Mutations in an antibody Fv directed at a putative addiction module antidote protein

The target is a putative addiction module antidote protein from Pseudomonadota, or possibly one domain of it.

Target sequence: MVKISELKRFDMADHLDSEEAIADYLSMILEEDDPEAFIQALGTVARARSMKEIAEKTGLNRESLYKALSGDSSPRYETIAKVVGALGLKIAIVPQTVH

Starting antibody Fv: VH: EVQLVQSGAEVKKPGASVKVSCKASGYDFTDYNMYWVRQAPGQGLEWIGEIDPEVAYTNFNEKFKSRATLTVDTSTSTAYLELSSLRSEDTAVYYCARLYNDDYWGQGTLVTVSS VL: DIQMTQSPSSLSASVGDRVTITCKASQNVFFWLAWFQQKPGKAPKGLIRSASTLESGVPSRFSGSGSGTDFTLTISSLQPEDFATYYCQQQETGRFTFGQGTKVEIK

In silico complex, binder last:
């Protein structure tokens, strides 16, 4: 049975604004050449959404997800891609601009 | 309706421990992390730590890591903060809260540490 | 840890005034900035999340702006019930930190 609090949260506008802001946030951190900072940032977003939801969408157990997103781990790209996909986002490769 | 109801005020002596409870209702307790924050008299807010009730994952402010313990009892939807080796500067109101999504705060528990 | 510095530490204003409170982070926190209101003897109450998103039930006279390191809370027309202390909080890292607070007194 779907709880009223879950329906209320789903109906709130923060999904509408958050996805673009979250994508910008993660993209800006990726440009810093700091893989640990990026992994930590994924953890921040996952906590803000729900660790339960991310675990369900990725098929990872919640303990493994906390370990993978600790910021001092080296998760496989497959894990990163699953988490990014569970957030409704996509990683794109673009040419590097040097100036 | 989401509610966080905390245990009553405590008076402790230096060196003792205190355990504050926070009973949650109105939502699935294991779906969201619980946060603990304190406020000394006349002072601002200070984050203590967080716990994921499903797996008991914890993350602490380094200031409290050696003295604070966060636990949950999922059968009663209750979170606990235990703080040991109390000092007079630990006198504060202690809050439990859900953050990030909609915020919900407990009413606060005054812990007084005096000789 | 990220230090959050609020300005001013206190202010006095009249009903109807526009009030502005600033919050400065010691490093980039992007949009992970929340504002809280606290009245004496009460728990804090969330006003704004993600720098500019009003929490449910918060009057539209409250607004938040800024990103990165510089953030502003604005009360467009101060009301008697807005007499309180306001805190900013960064949520970018899992190690939350709060500003020291700004007390708003009504003349």
């Amino acid at each position: 049975m779907v709880k009223i609090s879950e329906l209320k949260r789903f109906d709130m506008a923060d999904h509408l604004d958050s996805e673009e802001a979250i994508a910008d946030y993660l993209s800006m951190i990726l440009e810093e050449d700091d893989p640990e900072a990026f992994i930590q940032a994924l953890g921040t977003v996952a906590r803000a959404r729900s660790m339960k939801e991310i675990a369900e969408k990725t098929g990872l157990n919640r303990e493994s997800l906390y370990k993978a997103l600790s910021g001092d781990s080296s998760p496989r790209y497959e894990t990163i891609a699953k988490v990014v996909g569970a957030l409704g986002l996509k990683i794109a490769i673009v040419p590097q601009t040097v100036h | 309706e989401v509610q966080l109801v905390q245990s009553g005020a405590e008076v402790k002596k230096p060196g003792a421990s205190v355990k504050v409870s926070c009973k949650a209702s109105g939502y699935d307790f294991t779906d969201y992390n619980m946060y603990w924050v304190r406020q000394a008299p006349g002072q601002g807010l200070e984050w203590i730590g967080e716990i994921d009730p499903e797996v008991a994952y914890t993350n602490f402010n380094e200031k409290f890591k050696s003295r604070a313990t966060l636990t949950v009892d999922t059968s009663t939807s209750t979170a606990y903060l235990e703080l040991s080796s109390l000092r007079s500067e630990d006198t504060a109101v202690y809050y439990c809260a859900r953050l990030y999504n909609d915020d919900y705060w407990g009413q606060g528990t005054l812990v007084t540490v005096s000789s | 840890d990220i230090q959050m510095t609020q300005s001013p530490s206190s202010l006095s204003a009249s009903v109807g005034d526009r009030v502005t409170i600033t919050c400065k982070a010691s490093q980039n926190v992007f949009f992970w900035l929340a504002w809280f209101q606290q009245k004496p003897g009460k728990a804090p109450k969330g006003l704004i999340r993600s720098a500019s998103t009003l929490e449910s039930g918060v009057p539209s006279r409250f607004s938040g702006s800024g990103s990165g390191t510089d953030f502003t809370l604005t009360i467009s027309s101060l009301q008697p019930e807005d007499f309180a202390t306001y805190y900013c909080q960064q949520q970018e890292t899992g190690r939350f930190t709060f500003g020291q607070g700004t007390k708003v007194e009504i003349k």

Numbering is sequential along each chain. The site is mostly helical, and includes a stretch of the target from D14 to I29, another from T44 to K52, and R62, E63 and Y66. At the start, the light chain sets aromatic side chains around target Y25, while the heavy chain offers acidic ones to target R47, K52 and R62. Nothing here is measured: all structures and outcomes are computational predictions.

Round 1 introduces heavy-chain D28T and N33L, and the model reports improved binding over the starting design. In CDR-H1, position 28 loses a marginal contact with target K52, and position 33 trades a hydrogen bond to target Y66 for packing against target R47. Leucine may suit the aliphatic stem of that arginine, though neither mutation is tested alone. Both are carried forward.

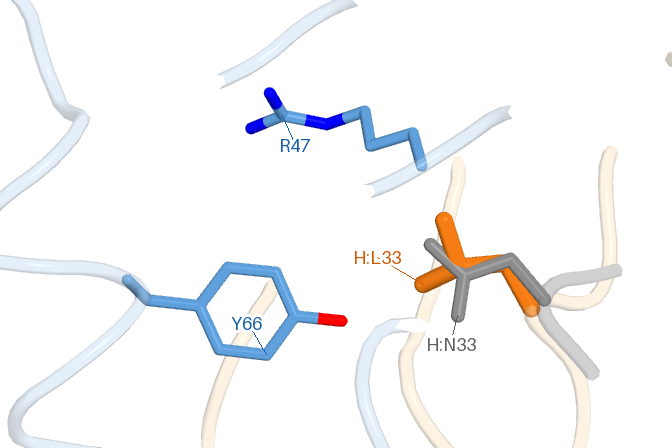
Heavy-chain N33L with target R47 and Y66, showing the old side chain in gray, the new one in orange and target residues in blue. Each close-up shows one of several predicted models, with close polar atoms joined by dashes; the text counts only contacts that most of the models share.

In round 2, heavy-chain Y57I with light-chain S52I is predicted to weaken the association relative to the best design so far. The CDR-H2 isoleucine lies against target E63 and Y66 but cannot make the tyrosine's hydrogen bond to target R47. Light-chain position 52 has no lasting contact either way, so the tyrosine is the likelier loss. The pair is dropped.

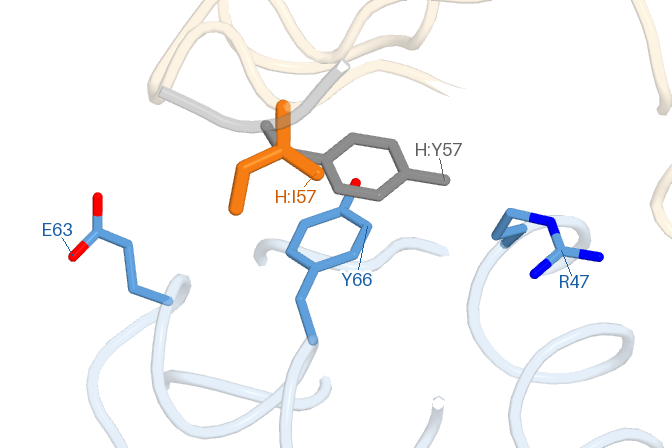
Heavy-chain Y57I with target R47, E63 and Y66.

The round 3 variant, light-chain F31W and T53P, loses on predicted affinity and is set aside. The larger CDR-L1 ring retains target A21 and Y25 but leaves I22, while the CDR-L2 proline only grazes target D14 and H15. Heavy-chain E54 gains a salt bridge to target R62, so the contacts give no clear explanation.

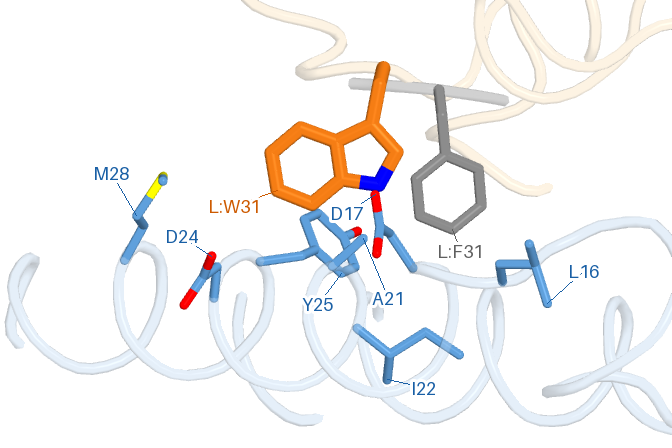
Light-chain F31W with target residues including A21, I22 and Y25.

Round 4 tests heavy-chain E50T, which is expected to bind far more loosely and is not kept. The CDR-H2 glutamate forms a salt bridge with target R47, whereas the shorter, uncharged threonine makes no stable contact. As the only mutation, it points directly to the value of this charge pair.

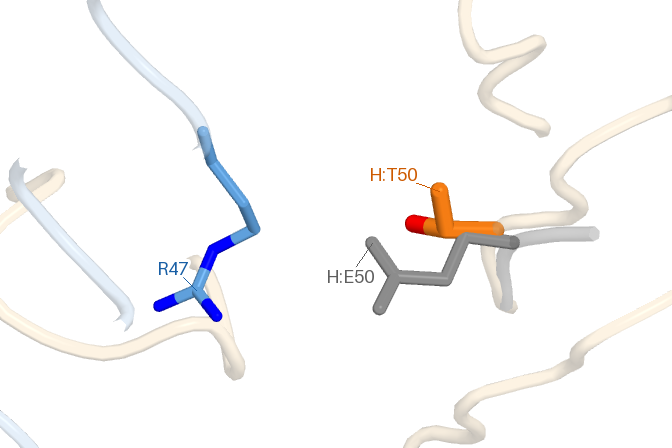
Heavy-chain E50T with target R47.

In round 5, light-chain W32F, G94L and F96W together weaken predicted binding. The CDR-L1 phenylalanine keeps target Y25 and T44 and gains L16, but gives up I22, V45 and A48. In CDR-L3, the leucine reaches target R47 and position 96 stays out of contact. The pose shifts, and heavy-chain N101 loses its hydrogen bond to the target A48 backbone. No single cause can be identified, and the set is dropped.

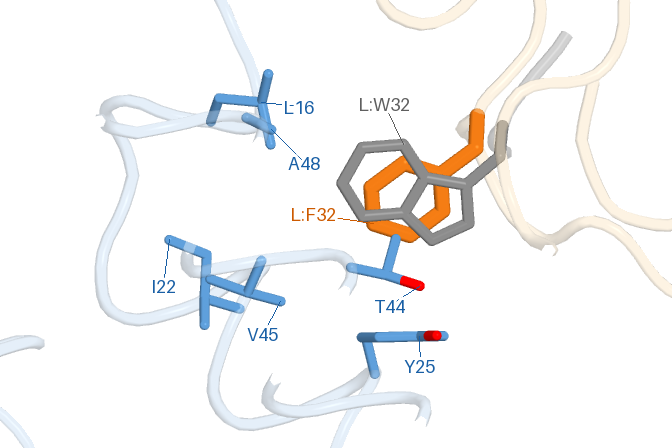
Light-chain W32F with target L16, I22, Y25, T44, V45 and A48.

The round 6 variant, heavy-chain D52E and E54L with light-chain W32E, greatly underperforms the best design so far in modelled binding and is discarded. No reliable complex emerges, so only the earlier contacts can be read. Heavy-chain D52 engages target R62 and Y66, heavy-chain E54 adjoins that arginine, and light-chain W32 covers a largely nonpolar patch. Placing a charge on that patch is plausibly costly, as is disturbing the acids beside the arginine.

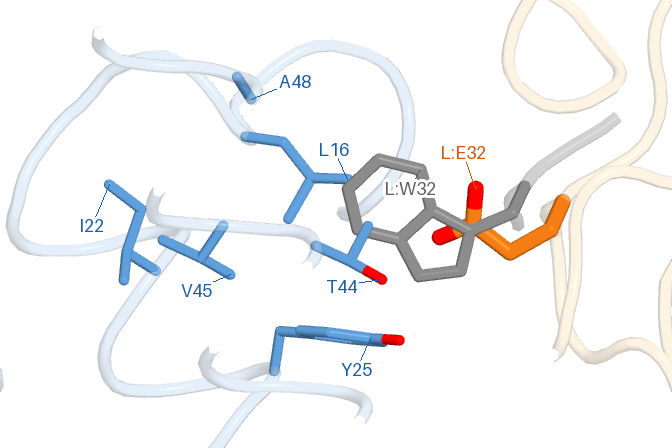
Light-chain W32E with target L16, I22, Y25, T44, V45 and A48.

For round 7, heavy-chain E50P with light-chain F30I and T53A, the model reports severely impaired binding. The placement is again too uncertain to interpret. The mutations remove the salt bridge to target R47, a ring lying on target Y25, M28 and I29, and a faint contact with target D14. Round 4 suggests that the first loss could suffice. None is retained.

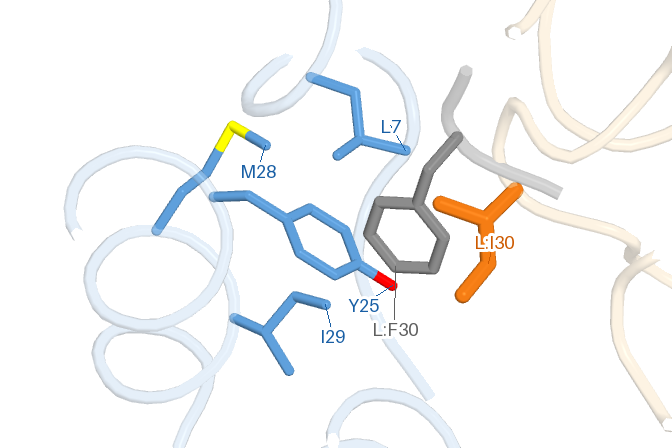
Light-chain F30I with target L7, Y25, M28 and I29.

In round 8, heavy-chain L99Y is predicted to weaken the association. The CDR-H3 tyrosine reaches target R47 and A48, which the leucine does not. However, heavy-chain Y100 loses R47, heavy-chain N101 loses its bond to the A48 backbone, and light-chain E92 no longer packs against target Y25. The adjacent tyrosines may compete for one surface. The mutation is not kept.

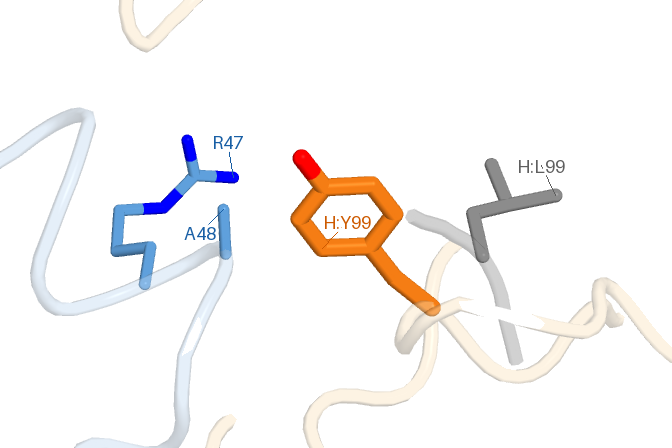
Heavy-chain L99Y with target R47 and A48.

The round 9 variant, heavy-chain E50Y and Y57V with light-chain T93K, loses heavily on predicted affinity and is dropped. The new tyrosine touches target R47 without balancing its charge, and the valine keeps target Y66 but has no hydrogen bond to R47. The lysine makes a backbone hydrogen bond to target T44, while CDR-H3 loses its hold on R47 and A48. Mere contact with the arginine appears a poor substitute for a salt bridge.

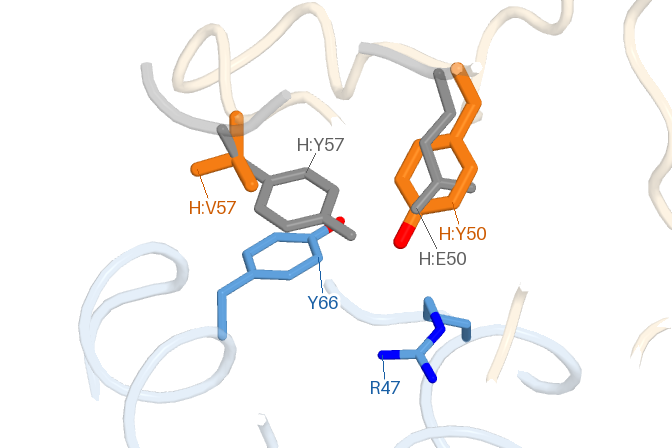
Heavy-chain Y57V and E50Y with target R47 and Y66.

Round 10 combines heavy-chain L99Y and Y100P with light-chain W32F, and the variant is expected to bind more tightly. Heavy-chain Y99 covers target R47 and A48, with the proline beside it on A48. Light-chain F32 meets target L16, Y25 and T44, while light-chain F31 moves from Y25 toward H15 and L16. Since L99Y fares worse alone, the proline may relieve crowding between tyrosines, although the smaller light-chain ring could also contribute. All three are carried forward.

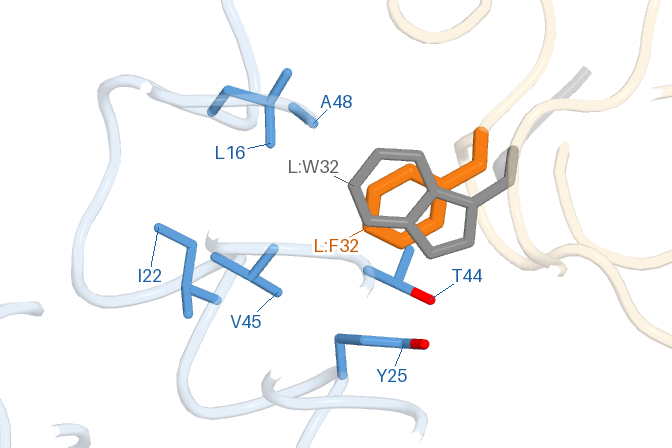
Light-chain W32F with target L16, I22, Y25, T44, V45 and A48.

In round 11, light-chain F31Y and S52G weaken predicted binding and are set aside. The tyrosine keeps target L16 but loses H15 and A21, and the glycine gives up a slight contact with H15. Light-chain R49 and S50 also lose their salt bridge and hydrogen bond to target D14. The added hydroxyl or a more flexible CDR-L2 may unsettle this edge of the site.

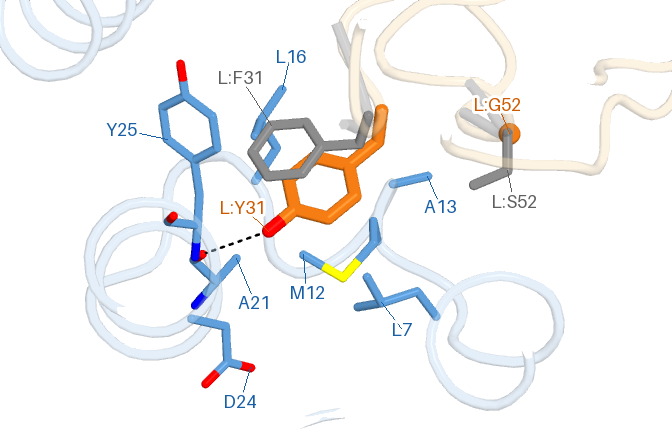
Light-chain F31Y and S52G with target residues including L16, A21 and Y25.

The round 12 variant, heavy-chain Y99K with light-chain F32H, falls far behind the best design so far in modelled binding. The lysine abandons target R47 and A48, perhaps repelled by the arginine. The more polar histidine keeps target Y25 and T44 but loses L16, and light-chain R49 parts from target D14. Neither mutation is retained.

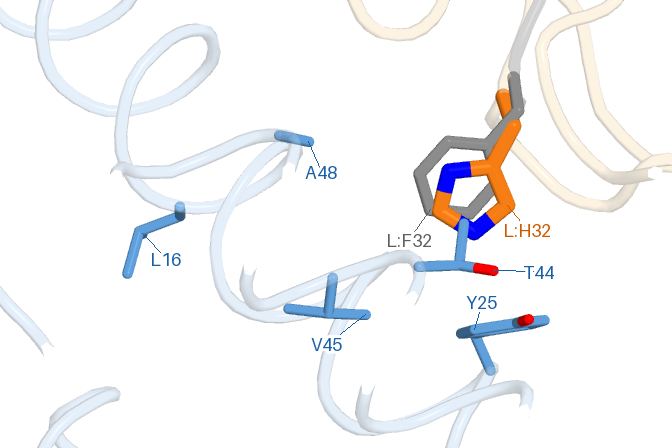
Light-chain F32H with target L16, Y25, T44, V45 and A48.

For round 13, light-chain F96W, the model reports essentially unaltered binding. The phenylalanine by now rests against target R47, which the tryptophan only brushes, and light-chain R49 loses some contact with target D14. The larger ring seems tolerated without benefit, and phenylalanine stays.

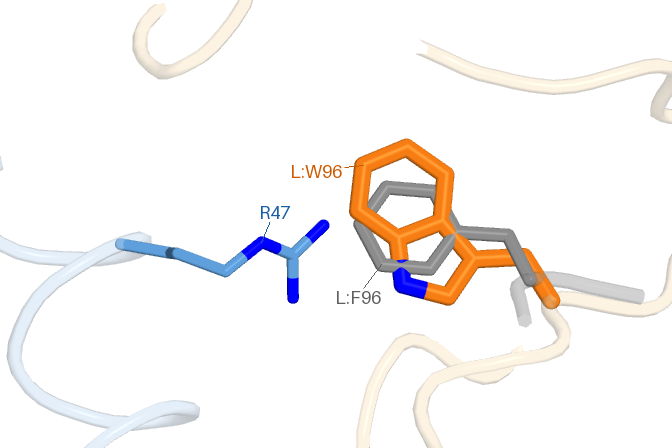
Light-chain F96W with target R47.

In round 14, light-chain E92R leaves the predicted association about the same. The hydrogen bond to target Y25 disappears, but the backbone hydrogen bond to target T44 survives. Tolerance of a charge reversal suggests that this CDR-L3 position contributes mainly through its main chain. Glutamate stays.

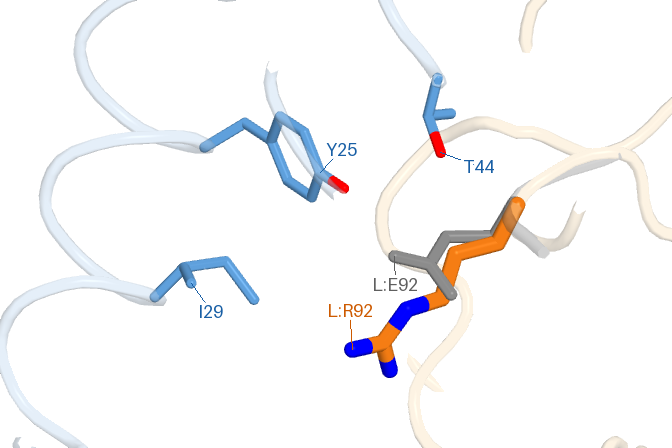
Light-chain E92R with target Y25, I29 and T44.

The round 15 variant, light-chain G94L, wins on predicted affinity and is carried forward. Glycine scarcely reaches target R47, whereas leucine lies against it, probably adding nonpolar packing without disturbing the salt bridge. Tested alone, the mutation earns the credit, although it belongs to a losing set on the earlier design of round 5.

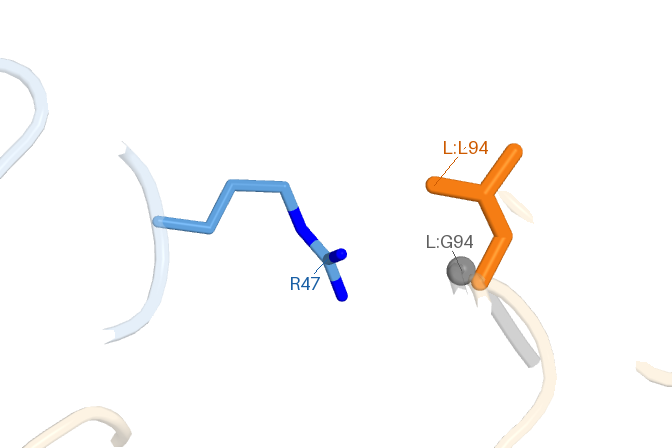
Light-chain G94L with target R47.

Round 16 tests heavy-chain Y99M with light-chain F32L and F96G, a variant expected to bind far more loosely. The model cannot place it with confidence. Aromatic rings are removed from target R47 and A48, from the patch around target Y25, and from the margin of R47, respectively. The smaller or more flexible replacements may fill these spaces poorly, and the set is discarded.

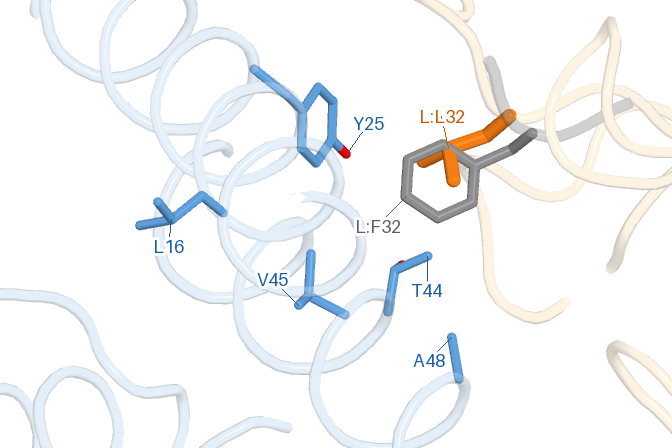
Light-chain F32L with target L16, Y25, T44, V45 and A48.

In round 17, heavy-chain Y57H with light-chain F30I and S50Y greatly weakens predicted binding. The histidine keeps target Y66, while the isoleucine keeps target Y25 and M28 but loses I29. The CDR-L2 tyrosine exchanges the serine's contacts with target D14 and H15 for packing and a hydrogen bond at A48, and light-chain R49 and T53 also leave D14. Disruption around that aspartate may contribute, but the effects cannot be separated. None is kept.

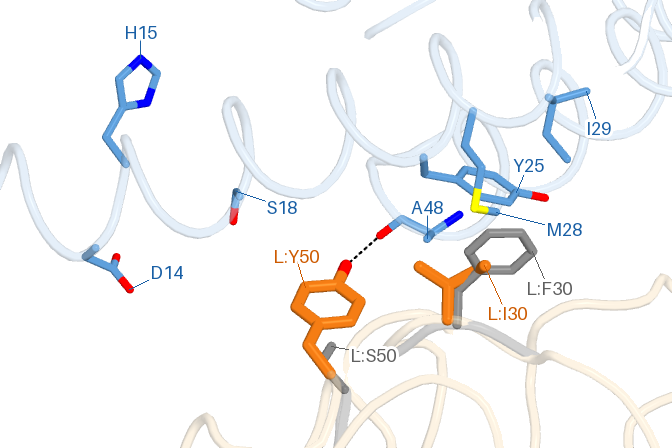
Light-chain F30I and S50Y with target residues including D14, H15, Y25, M28, I29 and A48.

The best design overall is that of round 15, with heavy-chain D28T, N33L, L99Y and Y100P and light-chain W32F and G94L. Its interface is modelled with confidence, and its predicted binding is far better than that of the starting design.

Final antibody Fv: VH: EVQLVQSGAEVKKPGASVKVSCKASGYTFTDYLMYWVRQAPGQGLEWIGEIDPEVAYTNFNEKFKSRATLTVDTSTSTAYLELSSLRSEDTAVYYCARYPNDDYWGQGTLVTVSS VL: DIQMTQSPSSLSASVGDRVTITCKASQNVFFFLAWFQQKPGKAPKGLIRSASTLESGVPSRFSGSGSGTDFTLTISSLQPEDFATYYCQQQETLRFTFGQGTKVEIK

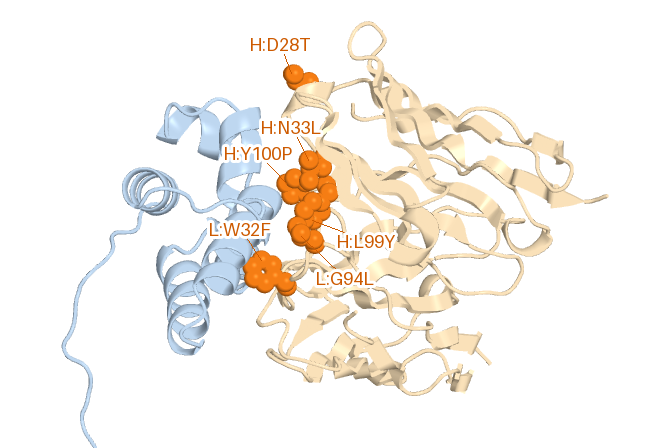
The whole final complex, with the target in pale blue, the binder in pale orange and side chains that differ from the start as orange spheres.

The predictions favor a binder organized around target R47, with a glutamate at heavy-chain 50 to pair with its charge and nonpolar packing around it. The leucine at light-chain 94 is supported in isolation, while the leucine at heavy-chain 33 and the tyrosine and proline at heavy-chain 99 and 100 are supported only in combinations. The favored design also sets phenylalanines at light-chain 30, 31 and 32 on the surface around target L16 and Y25, an aspartate at heavy-chain 52 against target R62, and a tyrosine at heavy-chain 57 against target Y66. Light-chain R49 and S50 provide a positive charge and a small hydroxyl for target D14, and light-chain 92 and 96 tolerate the substitutions tried singly.

The predictions argue most clearly against removing the acid that faces target R47, and against adding tyrosine at heavy-chain 99 with nothing else changed. Less directly, they disfavor charged or polar residues at light-chain 32, stripping several aromatic rings at once, and changes that break the contacts with target D14.